Side-chain replacements in a minibinder against an APT family kinase

The target was an aminoglycoside phosphotransferase (APT) family kinase protein from the Terrabacteria group.

Target sequence: MNKSITEGKIKQLSYRVDPQSKLLYSQELEGGVSAQVTMIEVEYPNGQKRKMIVRQHGEIDIKRNPQIAVDEFKLLKILHSFGLPTPEPYYLESSGEIFSTPCIVMGYIEVKHSLHLFV

Starting binder sequence: MDVVKILLRIDVILPEENTVGVIEYDVTVTERVEGNLLIRDVTLRRRDTGKVYTFRQIVPVKEVQ

Co-folded model of the target and the binder:
């Protein structure tokens, strides 16, 4: 029941990102510090698939900076434009219509692909 | 000149463990106009190591035809 409600919201969000895409699956990840991170995979009409993450900011971060999601989205755009191996931001949802807290839909990064960011 | 300071958190996916790790950076973005150019300097300081990375972007100002 609770998972079904969350999947419905993720599906609505994926529709906002690209109305022509289909949500294939979503998976909440463990270990987030101050945010909930969910991996999703979508399929486009041409059959291509893409994995992305949804980061939902926590209440503490929002109280400290109500603009945190906007600030992060803009910064990630700037960093991506430099060619850094940082997540590409695809969509900012800050209206509160889907989730009660702001969230960003962005690219998929694994430890293997981010080694120089960690060294 | 405009200065913005932001805490940036980068999620790193550990797929074998179905978990996410986080790297935190203190980021400073400085913008100024010199002539017809906008100069944007971005400095990231990784919190756990103190390592600093600096980048500069130079773009034409919108008022330039």
């Amino acid at each position: 029941m609770n998972k079904s409600i969350t999947e419905g919201k993720i599906k609505q969000l994926s529709y906002r990102v690209d109305p022509q895409s289909k949500l294939l699956y979503s998976q909440e990840l463990e270990g987030g510090v101050s945010a909930q991170v969910t991996m999703i995979e979508v399929e486009y009409p041409n059959g291509q698939k893409r994995k992305m993450i949804v980061r939902q900011h926590g209440e503490i971060d929002i109280k400290r900076n109500p603009q945190i999601a906007v600030d992060e989205f803009k910064l990630l755009k700037i960093l991506h434009s430099f060619g850094l191996p940082t997540p590409e931001p695809y969509y900012l949802e800050s209206s509160g219509e889907i989730f009660s807290t702001p969230c960003i839909v962005m690219g998929y990064i694994e430890v293997k692909h981010s080694l120089h960011l960690f060294v | 000149m405009d200065v913005v300071k932001i805490l940036l958190r980068i999620d790193v996916i550990l797929p074998e463990e179905n978990t996410v790790g986080v790297i935190e950076y203190d980021v400073t973005v400085t913008e100024r106009v010199e002539g017809n150019l906008l100069i944007r300097d971005v400095t990231l300081r990784r919190r756990d190591t103190g390592k600093v990375y600096t980048f500069r972007q130079i773009v034409p100002v919108k008022e330039v035809q």

All structures and changes in binding described here were predicted by computation, and none was confirmed by measurement.

The first mutant combined V12A, Y25F and R56Y, and the prediction was no real change in binding. In the binder's first strand, the smaller alanine still reached the target's V111. Position 25 traded a glancing contact with the target's L117 for one with F118, and position 56 stayed at the fringe of the target's F82. The starting design remained the running best.

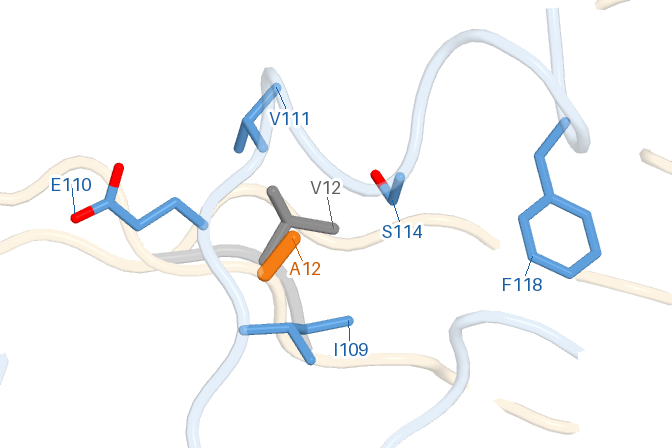
V12A, with the old side chain in gray, the new one in orange and target residues including V111, S114 and F118 in blue. Here and below, any dashes link polar atoms that lie close in one sampled model; the text counts only contacts that most of the models share.

Applied together, L8A, R9L and I13L were predicted to be severely detrimental, leaving no reliable model of the complex. All lay in the first strand, where L8 had rested against the target's L75 and L76, R9 had formed a salt bridge with its D61, and I13 had nestled among its L29, I53, Y108 and I109. The damage could not be assigned to any one replacement.

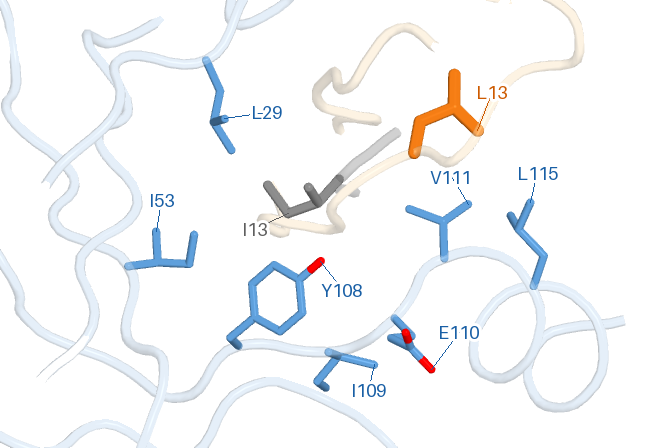
I13L among the target's L29, I53, Y108 and I109.

The mutant carrying R9D, D11P and F55Y was computed to impair binding. D9 gave up the salt bridge to the target's D61 and formed one with its R55 instead. Proline at 11 touched that arginine but could not pair with its charge as aspartate had. The binder's Y55 kept the phenylalanine's contacts with the target's F82 and L84, so I suspect the disturbed charge pairs, although nothing isolated them.

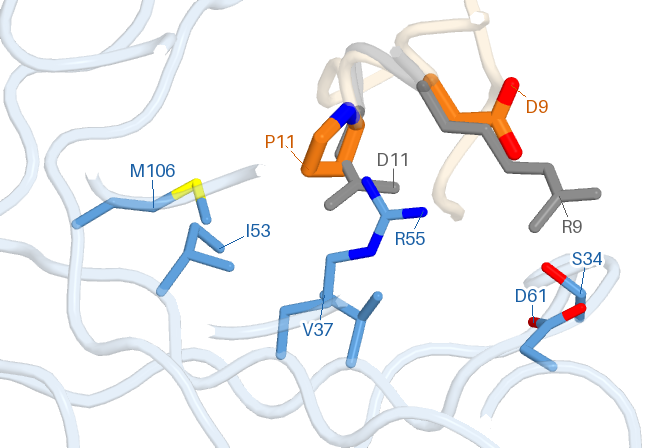
R9D and D11P near the target's R55, D61 and M106.

L8Q alone pushed predicted binding sharply downward, and the binder could no longer be placed with confidence. Leucine had lain against L75 and L76 on a target helix. A polar amide there would probably have shed water without finding hydrogen-bond partners, which suggested that this spot needed a nonpolar side chain.

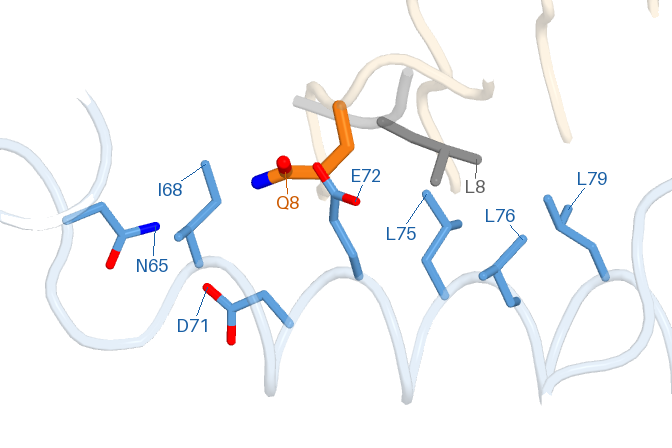
L8Q beside the target's E72, L75, L76 and L79.

With L8A, P15S and V22F, the binder was predicted to rank far below the running best, again without a dependable bound structure. The loop residue P15 had touched the target's E110, and V22 its V33. Shortening L8 was a plausible cause given the glutamine result, but the other replacements could have contributed.

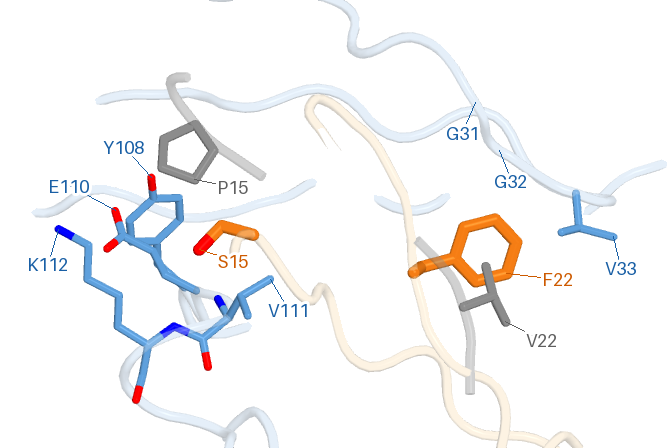
V22F and P15S, laid onto the earlier design's pose, near the target's V33 and E110.

When the binder took on G21F, predicted binding improved, and this mutant became the running best. Neither residue at this second-strand position made steady contact with the target, and although the binder's I6 newly reached the target's L75, the contacts did not really explain the gain. Replacing a flexible glycine may have steadied the strand.

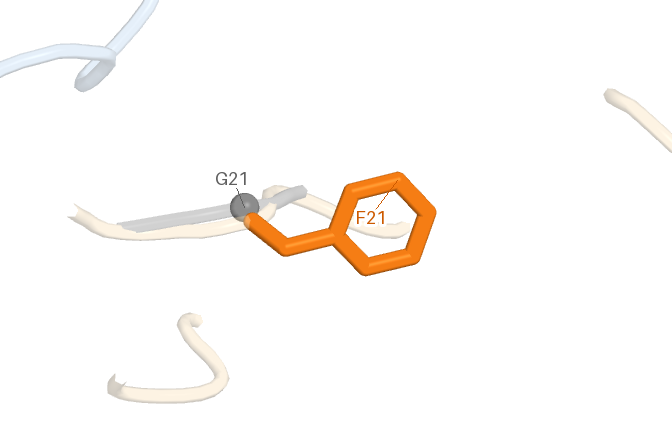
G21F, with no target residue close enough to be drawn.

Applied to this new binder, L8F, N18W and I23L were predicted to be highly detrimental, and no trustworthy complex emerged. N18 had touched the target's Q27 and paired through its backbone with E30, while I23 had met the target's V119. Phenylalanine kept position 8 nonpolar but may have been too bulky, though the tryptophan could equally have been responsible.

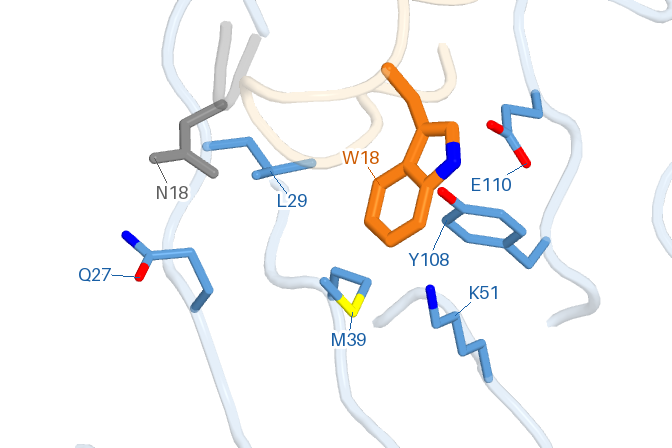
N18W, laid onto the earlier design's pose, near the target's Q27, L29 and Y108.

R40S weakened binding in the model. From the third strand, arginine had lain against the target's I78 and F82, whereas serine made no lasting contact. The arginine's long aliphatic stem, more than its charge, had probably been doing the work.

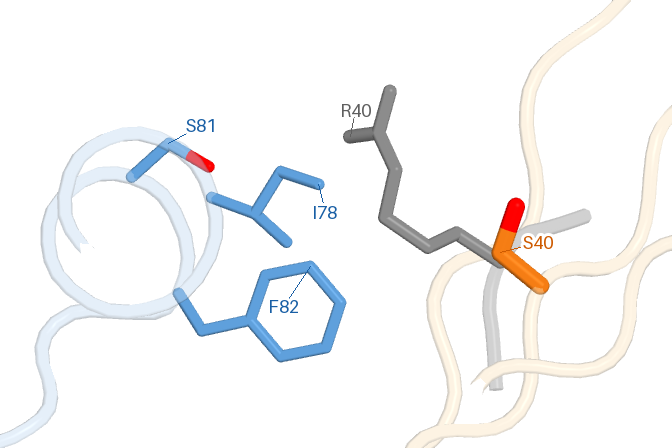
R40S opposite the target's I78, S81 and F82.

Together, I10E, V20E and R40A drove predicted binding steeply downward and left the binder's position unresolved. I10 had contacted the target's P87 and V119, and V20 its G31 and V37, so the glutamates put charge where nonpolar side chains had sat. Alanine at 40 also removed the reach that serine had lacked.

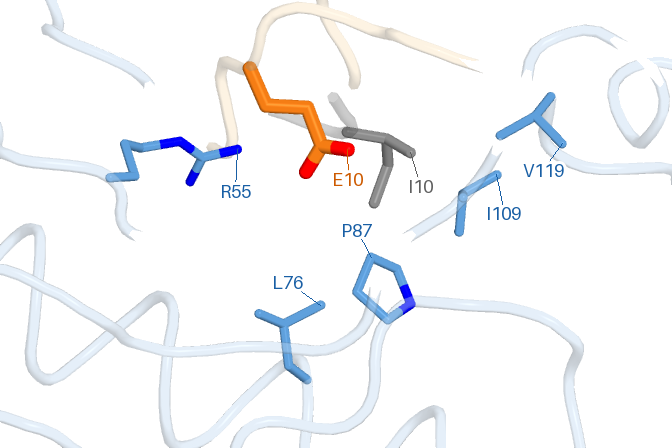
I10E, laid onto the earlier design's pose, near the target's R55, P87 and V119.

With I13V, L44F and Y53R, the binder ranked above the running best in predicted binding and replaced it. Valine kept the contacts with the target's L29, I53 and Y108 and the backbone hydrogen bonds to its I109 and V111. In the third strand, L44 had reached only the target's F118, whereas F44 also spanned L79 and L84. The binder's R53 let go of F118, which the tyrosine had touched. Fuller coverage of that hydrophobic patch by F44 seemed the likeliest benefit, but it was not tested alone.

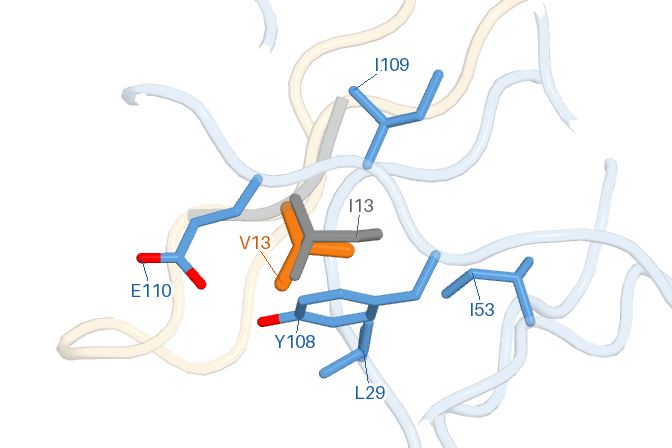
I13V against the target's L29, I53 and Y108.

Adding I6F, T19S and F55Y brought a further predicted improvement and a new running best. Each kept its partners on the target: D71 and L75 for position 6, E30 for 19, and F82, L84 and F118 for 55. The binder's L8 actually lost some contact, so the gain had no evident explanation in the contacts. F55Y had now appeared in both a weaker and a stronger mutant.

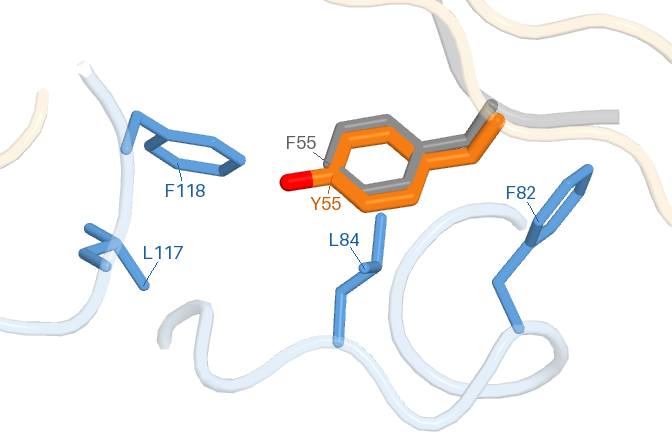
F55Y beside the target's F82, L84 and F118.

Applied to this binder, F44Y was predicted to be detrimental. The ring still met the target's L79, L84 and F118, but the binder's nearby V42 lost touch with L79. The added hydroxyl was presumably awkward in such nonpolar surroundings.

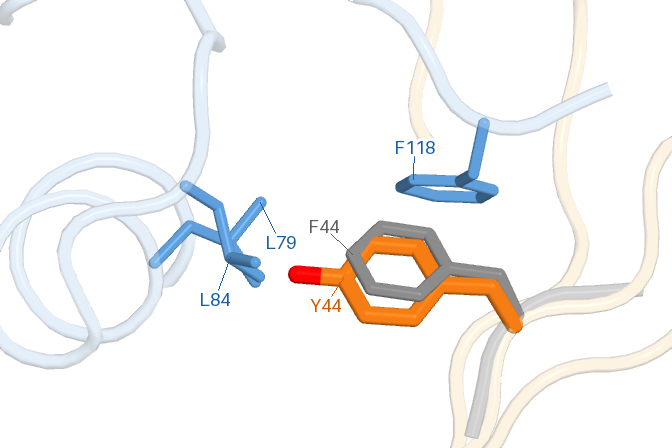
F44Y among the target's L79, L84 and F118.

The combination of F6M, V13A and L14F impaired computed binding. Methionine preserved the contacts with the target's D71 and L75. Alanine at 13, however, lost the target's L29 and I53 along with the backbone bond to V111, and F14 only grazed V111, where leucine had sat firmly. This end of the first strand appeared to have loosened.

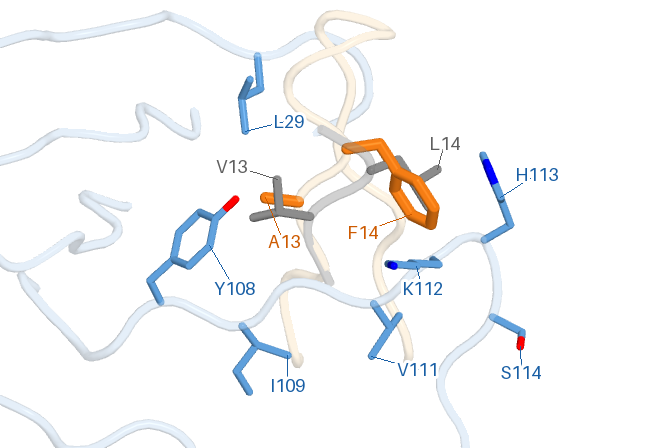
V13A and L14F near the target's L29, Y108, I109 and V111.

F44A, Y55Q and R56I together moved predicted binding downward. Alanine no longer reached the target's L79 or L84, glutamine lost its F118, and position 56 remained peripheral. Taking both aromatic rings off the same hydrophobic patch probably accounted for the loss.

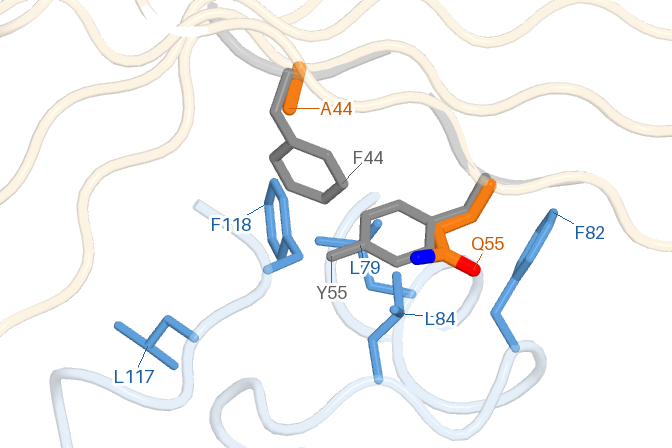
Y55Q and F44A facing the target's L79, F82, L84 and F118.

With S19R, V22F and R53L, the binder was expected to rank below the running best. R19 still touched the target's E30, and L53 picked up its L117. F22 shifted from the target's V33 toward G32, A35 and V37, while the binder's R9 lost V33 and came close to the like-charged R55 of the target. The larger ring may have disturbed this corner, though it was never tried alone.

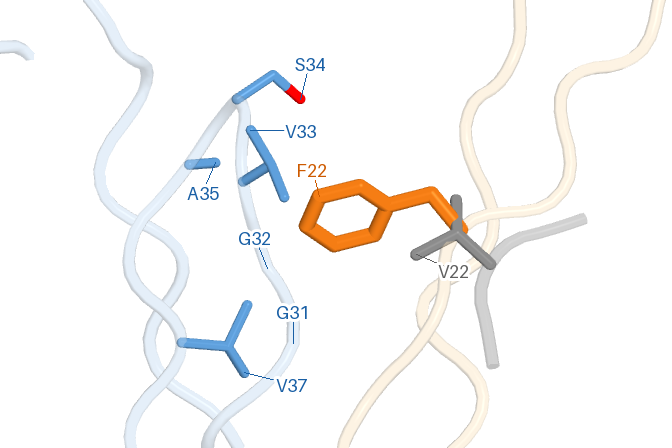
V22F beside the target's G32, V33, A35 and V37.

When the binder took on I10E by itself, predicted binding was essentially unchanged, and the running best stayed. Glutamate gave up the target's P87 but hydrogen-bonded to the backbone of L115 and to H116, while the binder's V13 lost its backbone pairing with the target's I109. These changes may have offset each other. They also hinted that I10E alone had not caused the earlier collapse, although the background differed.

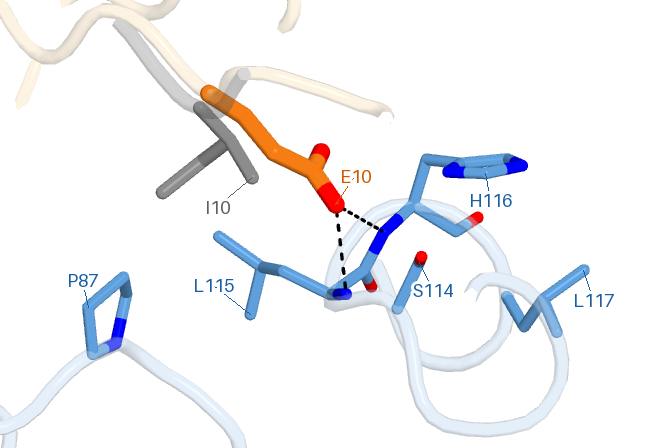
I10E near the target's P87, L115 and H116.

Applied together, F6Y, S19A and F44W were predicted to be about neutral and were not kept. Positions 6 and 19 retained their partners. Tryptophan left the target's L79, L84 and F118 for T86, while the binder's N18 gained hydrogen bonds to the target's Q27 and E28. Those bonds may have compensated, or the phenylalanine's contacts may not have been indispensable.

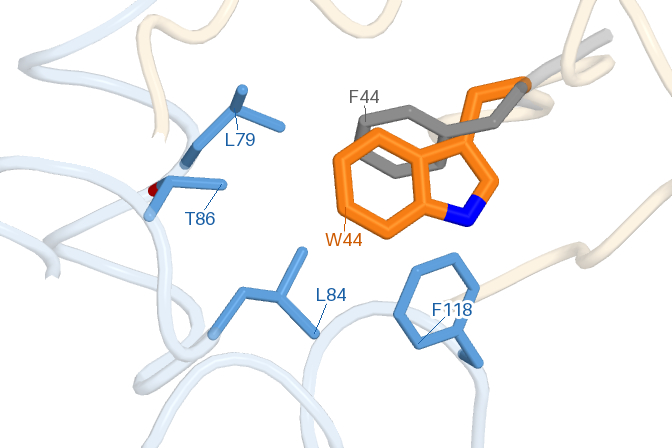
F44W near the target's L79, L84, T86 and F118.

The best design overall carried I6F, I13V, T19S, G21F, L44F, Y53R and F55Y. It was predicted to bind far better than the starting design, with a confidently modelled interface.

Final binder sequence: MDVVKFLLRIDVVLPEENSVFVIEYDVTVTERVEGNLLIRDVTFRRRDTGKVRTYRQIVPVKEVQ

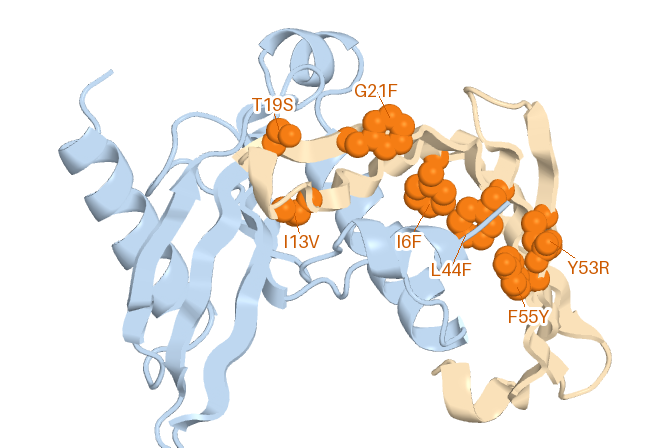
The final complex, with the target in pale blue, the binder in pale orange and side chains that differ from the start as orange spheres.

Taken together, the predictions favored nonpolar coverage of the target's L75, L79, F82, L84 and F118. On the binder, that meant leucine at 8, a long side chain such as arginine at 40, and an aromatic ring at 55. Phenylalanine appeared in the best design at 6 and 44, and beat tyrosine at 44. The predictions also favored backbone pairing from binder position 13 to the target's I109 and V111, with valine or isoleucine filling the adjacent pocket, and retained pairing from 18 and 20 to the target's E30. The binder's R9 and D11 complemented the target's D61 and R55, and phenylalanine beat glycine at 21 without steady contact of its own.

The clearest things to avoid were glutamine at 8, serine at 40 and tyrosine at 44. Other departures from L8, disruption of the charge pairs, alanine at 13 or 44 and a bulky ring at 22 also looked unfavorable in the models, but only in combination with other replacements.